Biochemist: Let's begin with the surface the binder covers. The target is a bacterial pleckstrin homology domain-containing protein from Lentilactobacillus, and the sequence we have may be one domain of it. Where on it does the binder, a 66-residue minibinder, sit?
Target: MNHVSFQDGNLIVEPEGLDKVWAFKAKLTIPVNHIRSLTVASKGQLKADGYWQHLQLRAGGLGLPNKKAGNFMDGTTESFVNISGKDDILFATLQNDHYDYLFLTVRNPAKLMSQCQRLTKMAD
Starting binder: DTLAIQAFLFFFERYPKSYARRNGGDDDDDEIDEFLEEVEERVGDNDEDMSEQMEKVFEVVKELEQ

This is the structural model for those sequences.
Amino acid sequence: MNHVSFQDGNLIVEPEGLDKVWAFKAKLTIPVNHIRSLTVASKGQLKADGYWQHLQLRAGGLGLPNKKAGNFMDGTTESFVNISGKDDILFATLQNDHYDYLFLTVRNPAKLMSQCQRLTKMAD
Amino acid sequence: DTLAIQAFLFFFERYPKSYARRNGGDDDDDEIDEFLEEVEERVGDNDEDMSEQMEKVFEVVKELEQ
Repeated sequence: MNHVSFQDGNLIVEPEGLDKVWAFKAKLTIPVNHIRSLTVASKGQLKADGYWQHLQLRAGGLGLPNKKAGNFMDGTTESFVNISGKDDILFATLQNDHYDYLFLTVRNPAKLMSQCQRLTKMAD
Repeated sequence: DTLAIQAFLFFFERYPKSYARRNGGDDDDDEIDEFLEEVEERVGDNDEDMSEQMEKVFEVVKELEQ
């Protein structure tokens, strides 16, 4: 599970509890202007859309059937992943960033999507 | 110390399966989930930094392997 917030023009991702260990990351900060899209999708939907297949190699962290955490790669893209269980995934596509994609389990993904939409529309 | 923890995490996914076989002879997803819950329970949820949490995880897994 991740605590996610928007602060000072940044998306702040903080893995909770031992997820810091599993993901080998205590905090990730992404400028809002690096975010191309932010959506909520099931694992099956991300597989059908072709995004799940970017998670071919684990560069660090944990890769188990119901728990994926860390940096994942496919030779051309890099993703930060911290997902657990069968919950819907907060999925981001990025530009001009080290990461190309984010795959995150969060408590209130709809609220975060609404916050992101307001911030990106206000950034004229 | 971070190198040893990174090496451990890189190979960690094998431990839940090995644990399940030793303790129940079952290696399905539920046994893997139970192993992770056991590790989290033994380490605890406290205010320690990530480096200290990683060391505790390592020690707990060593105990569970024995």

Structural biologist: It sits on a short helix, Leu18 to Trp22, and on the strands beside it, from Arg58 to Leu64 plus Lys67. Loop residues Gly17, Phe24, Pro65, Asn66 and Lys86 fill in the edges. So the target offers greasy side chains, exposed glycine backbone and several positive charges. Both the structures and the shifts in binding come from a prediction model scoring the interface; nothing has been measured at the bench.

Biochemist: The first mutant carries two edits, Glu40Ile in the binder's second helix and Gln53Leu in its third. Is it true that they would leave binding to the target unaffected?

Structural biologist: No, predicted binding drops, so the starting design remains the current lead. The contacts can't tell us why, because neither the start nor this mutant is placed reliably on the target. All we can say is that both edits swap a polar side chain for a greasy one.

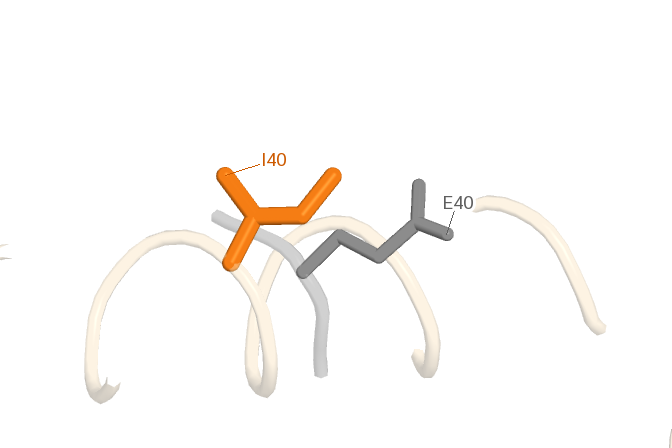
Close-up of Glu40Ile, old side chain gray and new one orange, with no residue of the target (blue) close enough to be drawn. Only one of the repeated predictions is pictured each time, with dashes for its possible hydrogen bonds; some don't hold up in repeat predictions, and the text doesn't count them.

Biochemist: Next, Leu36Tyr in the second helix with Asp45Gln in the loop after it. Up, down, or flat: binding after these edits?

Structural biologist: Down, by the model's estimate, and the current lead stays as it was. Again there is no trustworthy placement before or after, so the contacts offer no reason. The edits trade a greasy side chain for a larger aromatic with a hydroxyl, and an acid for a neutral amide.

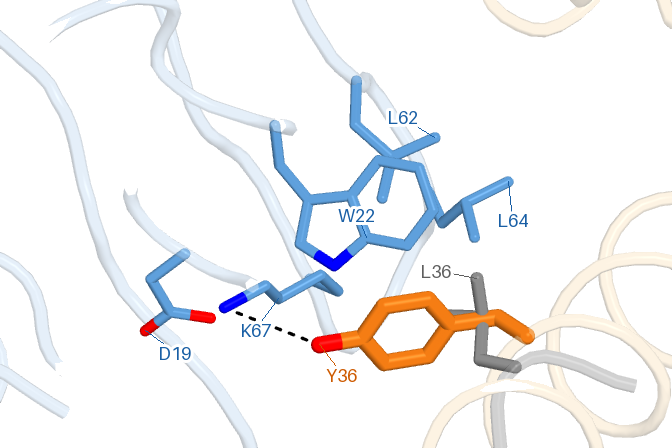
Close-up of Leu36Tyr, with target residues Asp19, Trp22, Leu62, Leu64 and Lys67.

Biochemist: Now Asp29Glu, early in the second helix, together with Glu48Leu in the loop before the third. May I ask whether this mutant binds the target less or more avidly than the current lead?

Structural biologist: More avidly, the model predicts, and it becomes the current lead, carrying both edits. A usable picture of the interface now appears. Glu29 lies against the target's Pro65 and hydrogen-bonds to Asn66, while Leu48 has no lasting contact with the target. Glutamate keeps aspartate's charge on a longer side chain, which may help it reach, but the edits came together, so neither can claim the gain.

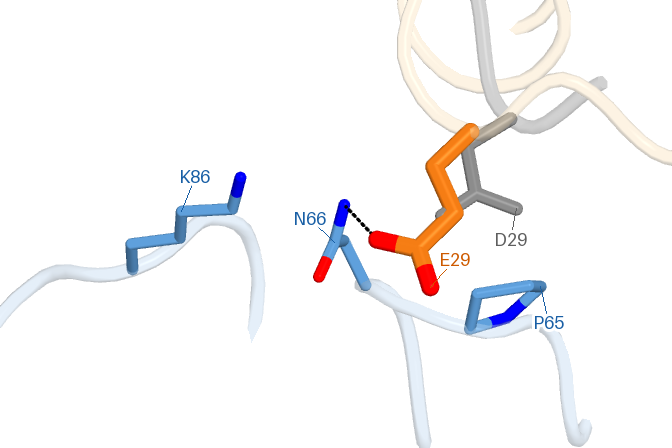
Close-up of Asp29Glu, with target residues Pro65, Asn66 and Lys86.

Biochemist: On that design, take Glu13Lys, in the first helix. Is it true that this edit would leave binding unaffected?

Structural biologist: No, predicted binding drops, and the edit is not kept. In the current lead, Glu13 forms a salt bridge with the target's Arg58 and rests on Leu64. With lysine, the model no longer settles on a placement. The likely reason is charge: lysine would set a positive group where a negative one had been pairing with arginine.

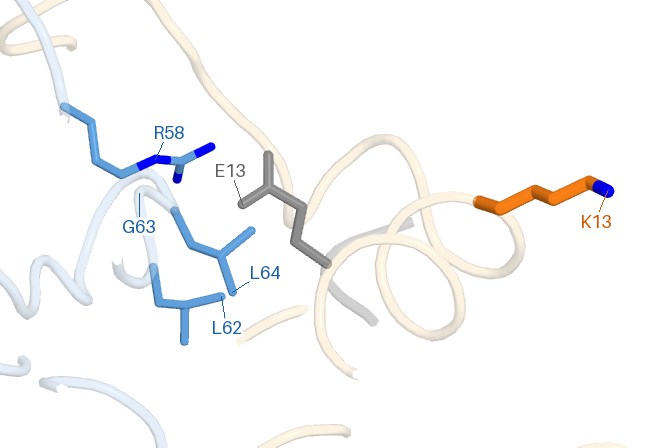
Close-up of Glu13Lys laid onto the earlier design's pose, with target residues Arg58, Leu62, Gly63 and Leu64.

Biochemist: Glu40Arg, in the second helix. Up, down, or flat: binding after the edit?

Structural biologist: Down, and by a large margin in the prediction; the current lead stands. Glu40 lies on the target's Leu18 and hydrogen-bonds to Trp22, though it also sits near Asp19, a like charge. Arginine should suit Asp19 better, yet the confident placement is lost. So relieving that repulsion evidently isn't enough, and my inference is that the glutamate's bond to Trp22 matters more.

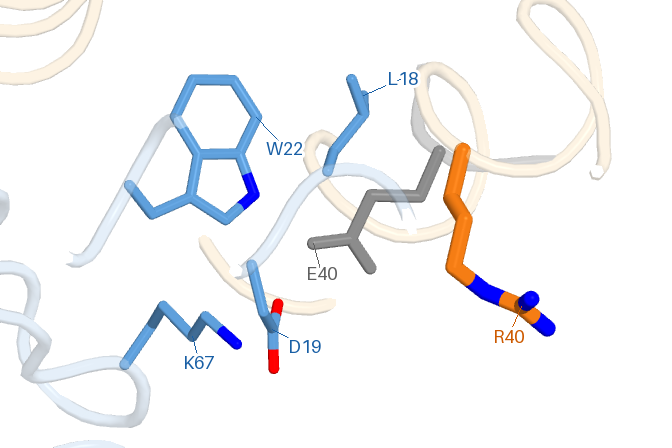
Close-up of Glu40Arg laid onto the earlier design's pose, with target residues Leu18, Asp19, Trp22 and Lys67.

Biochemist: Two edits again: Val43Glu near the end of the second helix, and Gln53Phe in the third. Does this mutant bind less or more avidly than the current lead?

Structural biologist: Far less avidly, according to the model, so neither edit goes forward. Val43 presses on the target's Leu18, and Gln53 covers Leu18 and Val21. Neither contact can be relied on in the mutant. A charge at 43 would probably sit poorly against greasy Leu18, and phenylalanine is bulkier than glutamine, but the pair can't be untangled.

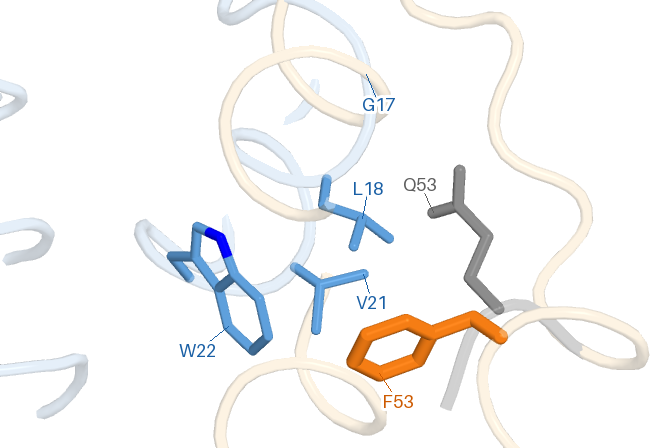
Close-up of Gln53Phe laid onto the earlier design's pose, with target residues Gly17, Leu18, Val21 and Trp22.

Biochemist: Phe8Asp, in the first helix. Is it true that it would leave binding to the target unaffected?

Structural biologist: No, it is predicted to weaken binding, and we keep the current lead. Phe8 only grazes the target's Val21 and Trp22, yet losing it costs the model its confident pose. Aspartate is small and charged, so it presumably makes a poor substitute for an aromatic ring beside those two greasy residues.

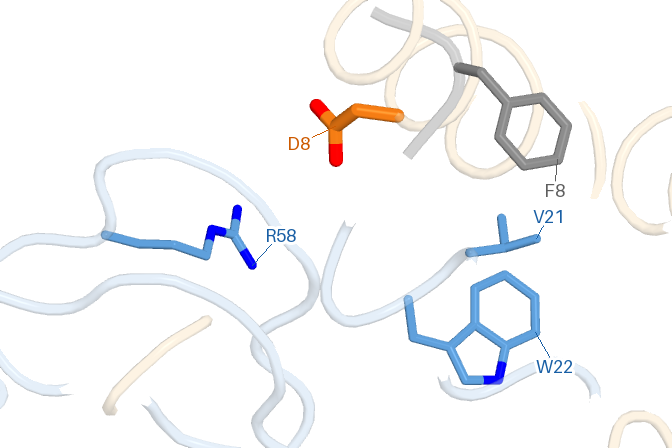
Close-up of Phe8Asp laid onto the earlier design's pose, with target residues Val21, Trp22 and Arg58.

Biochemist: Ile5Thr near the start of the first helix, plus Asp45Leu in the loop. Up, down, or flat?

Structural biologist: Down, in the prediction, and the current lead is unchanged. Ile5 sits against the target's Phe24, whereas Asp45 has no dependable contact to lose. Threonine is more polar than isoleucine and may cover that aromatic ring less well. Still, the edits were made together, and the mutant has no reliable pose to inspect.

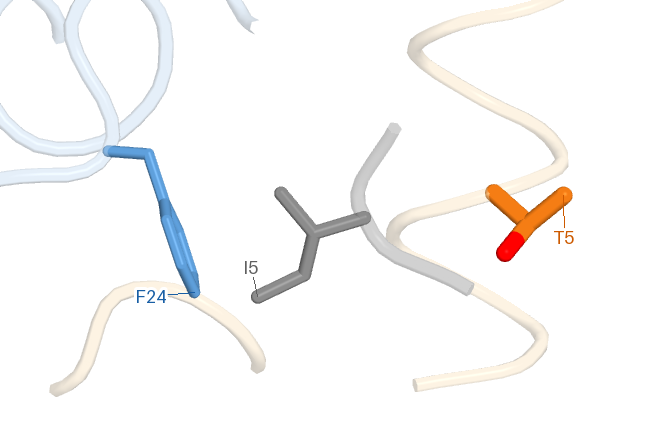
Close-up of Ile5Thr laid onto the earlier design's pose, with target residue Phe24.

Biochemist: A gentler change at the same place, Ile5Val, now with Pro16Lys further along the first helix. Less or more avid than the current lead?

Structural biologist: Less avid, the model expects, so both edits are dropped. Ile5 has its contact with Phe24, and Pro16 rests on the target's Leu64. Valine stays greasy but is smaller, and lysine brings a charge to a greasy contact. Either could contribute; this mutant can't say which.

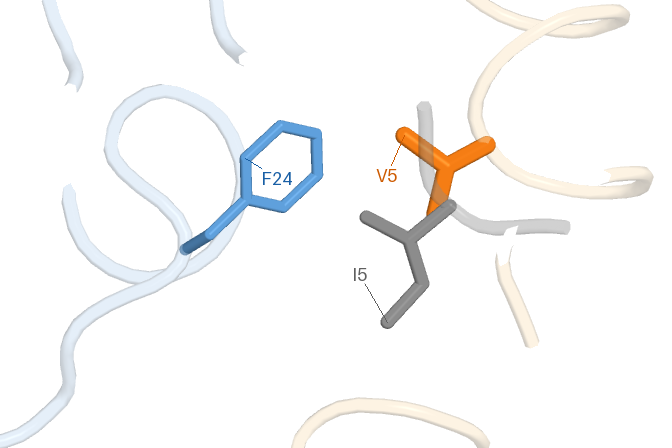
Close-up of Ile5Val, with target residue Phe24.

Biochemist: Then Ile5Met, paired with Leu36Tyr, which we met earlier on the starting design. Is it true that binding would be unaffected?

Structural biologist: No, predicted binding falls, and the current lead holds. Besides Ile5 on Phe24, we can now see Leu36 packed against the target's Trp22 and Lys67. Methionine is greasy but unbranched, and tyrosine is larger than leucine and carries a hydroxyl, so a poorer fit at either place is plausible. Leu36Tyr has now come out worse twice, each time with a partner.

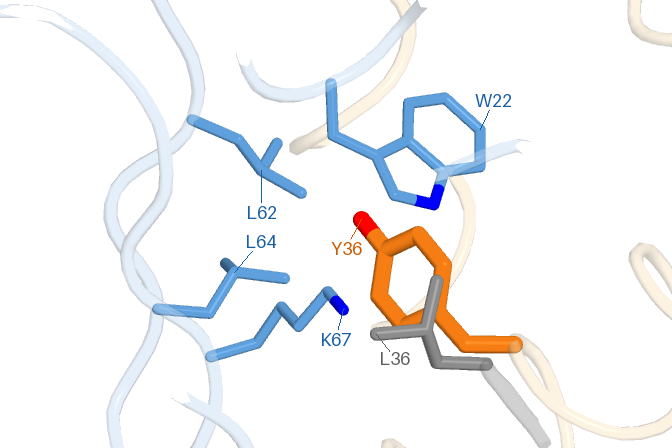
Close-up of Leu36Tyr, with target residues Trp22, Leu62, Leu64 and Lys67.

Biochemist: Ile5Val once more, this time with Glu29Arg in the second helix. Up, down, or flat: binding after these edits?

Structural biologist: Down, as modelled, so the current lead keeps Ile5 and Glu29. Glu29 is the residue touching Pro65 and hydrogen-bonding to Asn66, and neither contact can be counted on in the mutant. Arginine reverses the charge there, close to the target's Lys86, which may be unwelcome. Valine at 5 could share the blame.

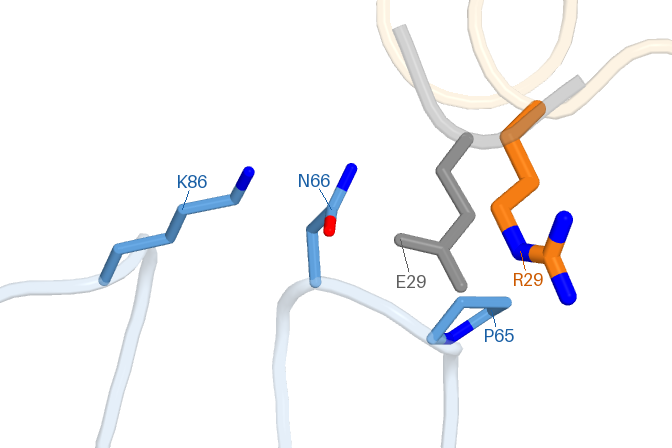
Close-up of Glu29Arg, with target residues Pro65, Asn66 and Lys86.

Biochemist: Glu40Arg returns, joined by Gln53Tyr in the third helix. Does the mutant bind less or more avidly than the current lead?

Structural biologist: Far less avidly, by prediction, and nothing is carried forward. Glu40 again gives up its hydrogen bond to Trp22 and its place on Leu18, and Gln53 its packing on Leu18 and Val21. Glu40Arg alone was already predicted to do great harm, so this result says little about tyrosine at 53.

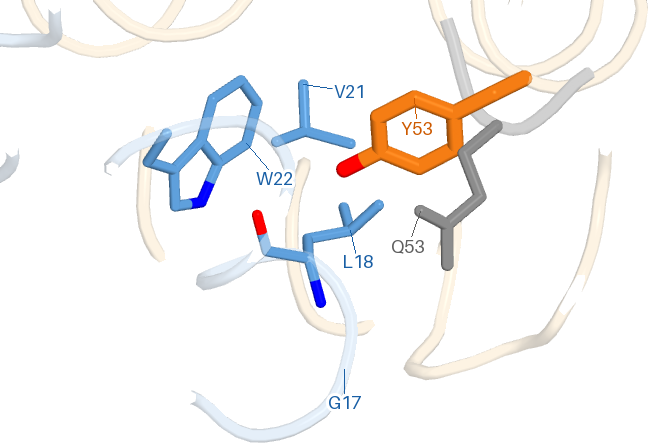
Close-up of Gln53Tyr laid onto the earlier design's pose, with target residues Gly17, Leu18, Val21 and Trp22.

Biochemist: A single, subtle one: Leu9Ile, in the first helix. Is it true that this would leave binding unaffected?

Structural biologist: No, predicted binding rises, and by a large margin, so Ile9 joins the current lead. Leu9 touches the target's Val21, Trp22 and Gly61; Ile9 touches Trp22, Phe24, Gly61 and Leu62. Around it, the side chains of Gln6 and Glu13 gain hydrogen bonds to the backbone of Gly61 and Gly63. Pro16 lets go of Leu64, and Met50 of Phe24. The two residues are equally greasy and equal in size, so the branching of isoleucine probably gives the better fit.

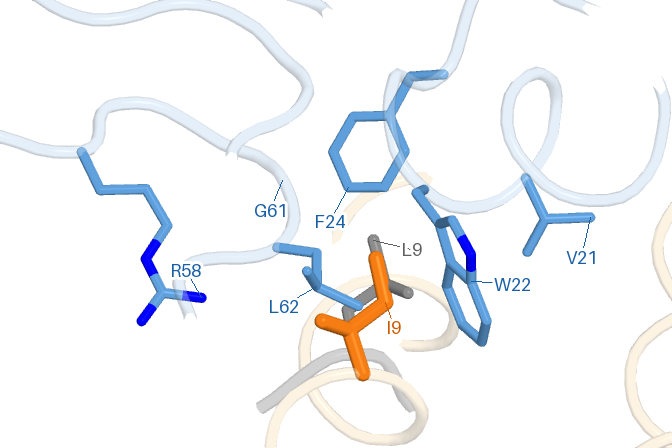
Close-up of Leu9Ile, with target residues Val21, Trp22, Phe24, Arg58, Gly61 and Leu62.

Biochemist: With Ile9 in place, try its neighbor, Phe10Tyr. Up, down, or flat?

Structural biologist: Down, the model says, and Phe10 stays in the current lead. Both the old and the new ring pack on the target's Arg58, so that contact doesn't explain the drop. What does change is that Gln6 no longer packs on Gly61. The edit adds only a hydroxyl, which may be slightly out of place here, but that is a tentative reading.

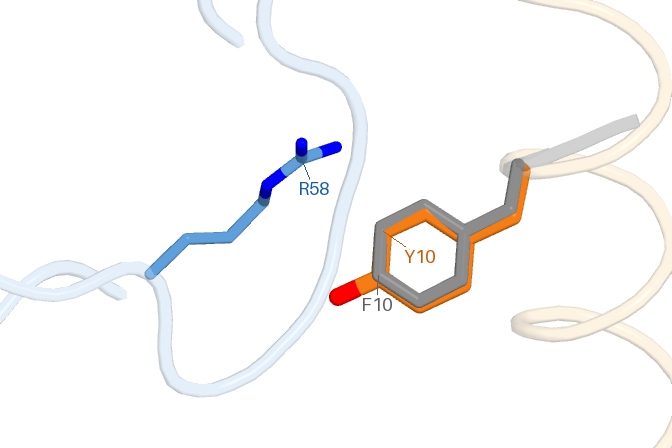
Close-up of Phe10Tyr, with target residue Arg58.

Biochemist: Thr2Phe at the start of the first helix, with Glu34Leu in the second. Less or more avid than the current lead?

Structural biologist: More avid, in the model's view, and both edits enter the current lead. Thr2 already touches the target's Phe24; Phe2 touches Phe24 and Gly60 as well. A large aromatic side chain plausibly covers more of that greasy patch. Position 34 has no firm contact either way, though its share in the gain can't be ruled out.

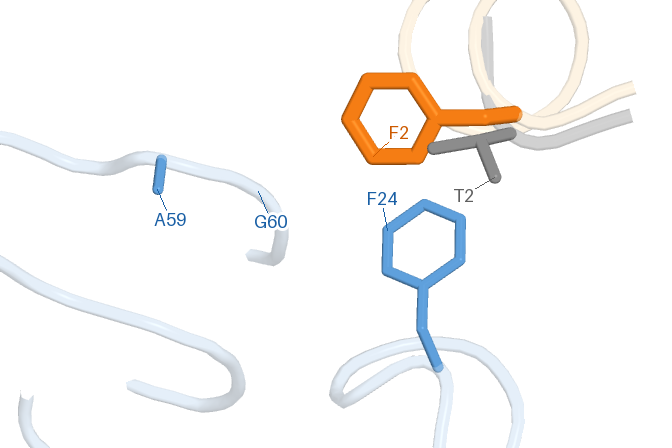
Close-up of Thr2Phe, with target residues Phe24, Ala59 and Gly60.

Biochemist: Now the binder's own glycines: Gly24Pro at the end of the first helix and Gly25Asp in the loop that follows. Is it true that binding would be unaffected?

Structural biologist: No, a large drop is predicted, and the current lead keeps both glycines. Neither makes a steady contact with the target, so lost contacts don't explain it. Glycine is the most flexible residue and proline the most rigid, so the edits may disturb the turn between the helices. That remains a guess, and the two can't be separated.

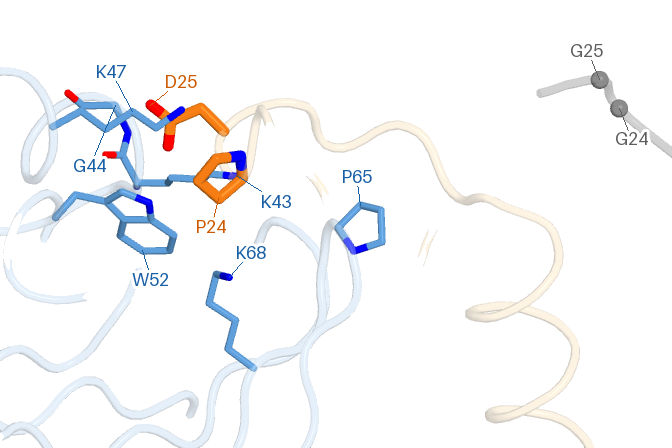
Close-up of Gly24Pro and Gly25Asp laid onto the earlier design's pose, with target residues Lys43, Gly44, Lys47, Trp52, Pro65 and Lys68.

Biochemist: Finally, Glu13Arg in the first helix with Glu40Leu in the second. Up, down, or flat: binding after these edits?

Structural biologist: Down, and steeply, in the prediction; the current lead is untouched. Glu13 pairs with the target's Arg58, hydrogen-bonds to the backbone of Gly63 and packs on Leu62 and Leu64. Glu40 holds Trp22 and Leu18 and now also forms a salt bridge with Lys67. The edits remove two acids that face positive charges, which probably hurts, though their shares are unknown.

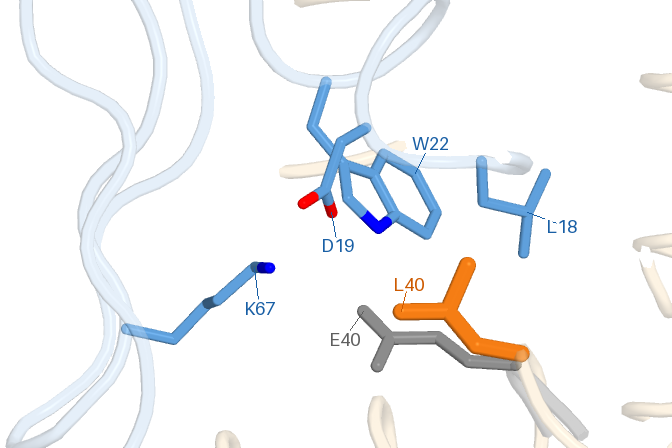
Close-up of Glu40Leu laid onto the earlier design's pose, with target residues Leu18, Asp19, Trp22 and Lys67.

Biochemist: So which design ends up best overall?

Structural biologist: The current lead, which carries Thr2Phe, Leu9Ile, Asp29Glu, Glu34Leu and Glu48Leu. It is predicted to bind far better than the start, and its modelled interface is confident.
Final binder: DFLAIQAFIFFFERYPKSYARRNGGDDDEDEIDLFLEEVEERVGDNDLDMSEQMEKVFEVVKELEQ

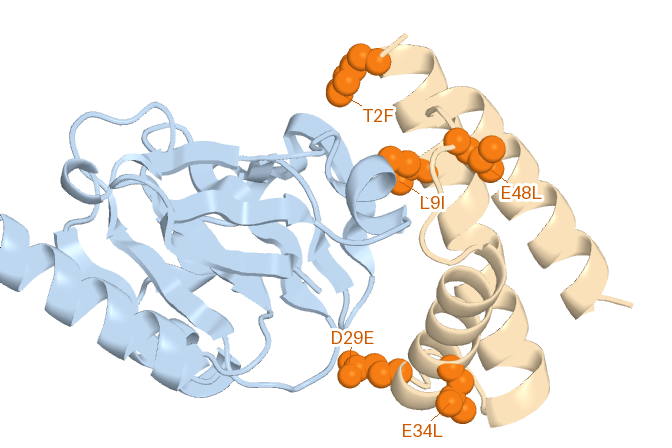
The whole final complex, target pale blue and binder pale orange, with the side chains that differ from the start as orange spheres.

Biochemist: What, then, does this target want from a binder?

Structural biologist: The predictions favor a greasy first helix, with Phe2, Ile5 and Ile9 around the target's Phe24, and Ile9, Phe8 and Phe12 on Trp22. Isoleucine at 9 has the clearest support, since it was tested alone. At 5, threonine, valine and methionine all came out worse, but always with a partner edit. Phenylalanine is favored over aspartate at 8 and over tyrosine at 10.

They also favor acids facing the target's positive charges: Glu13 toward Arg58, Glu40 toward Lys67 and Asp30 toward Lys86. Lysine at 13 and arginine at 40 each did harm alone. Glu29 and Asp33 suit Asn66, with position 29 judged only from paired edits. Val43 and Val57 cover Leu18, where a greasy side chain makes sense. Leucine at 36 and glutamine at 53 look worth keeping, with the same caution about pairs.

What to avoid, then, is positive charge at 13 or 40, an acid at 8, and, more tentatively, altering the glycines at 24 and 25.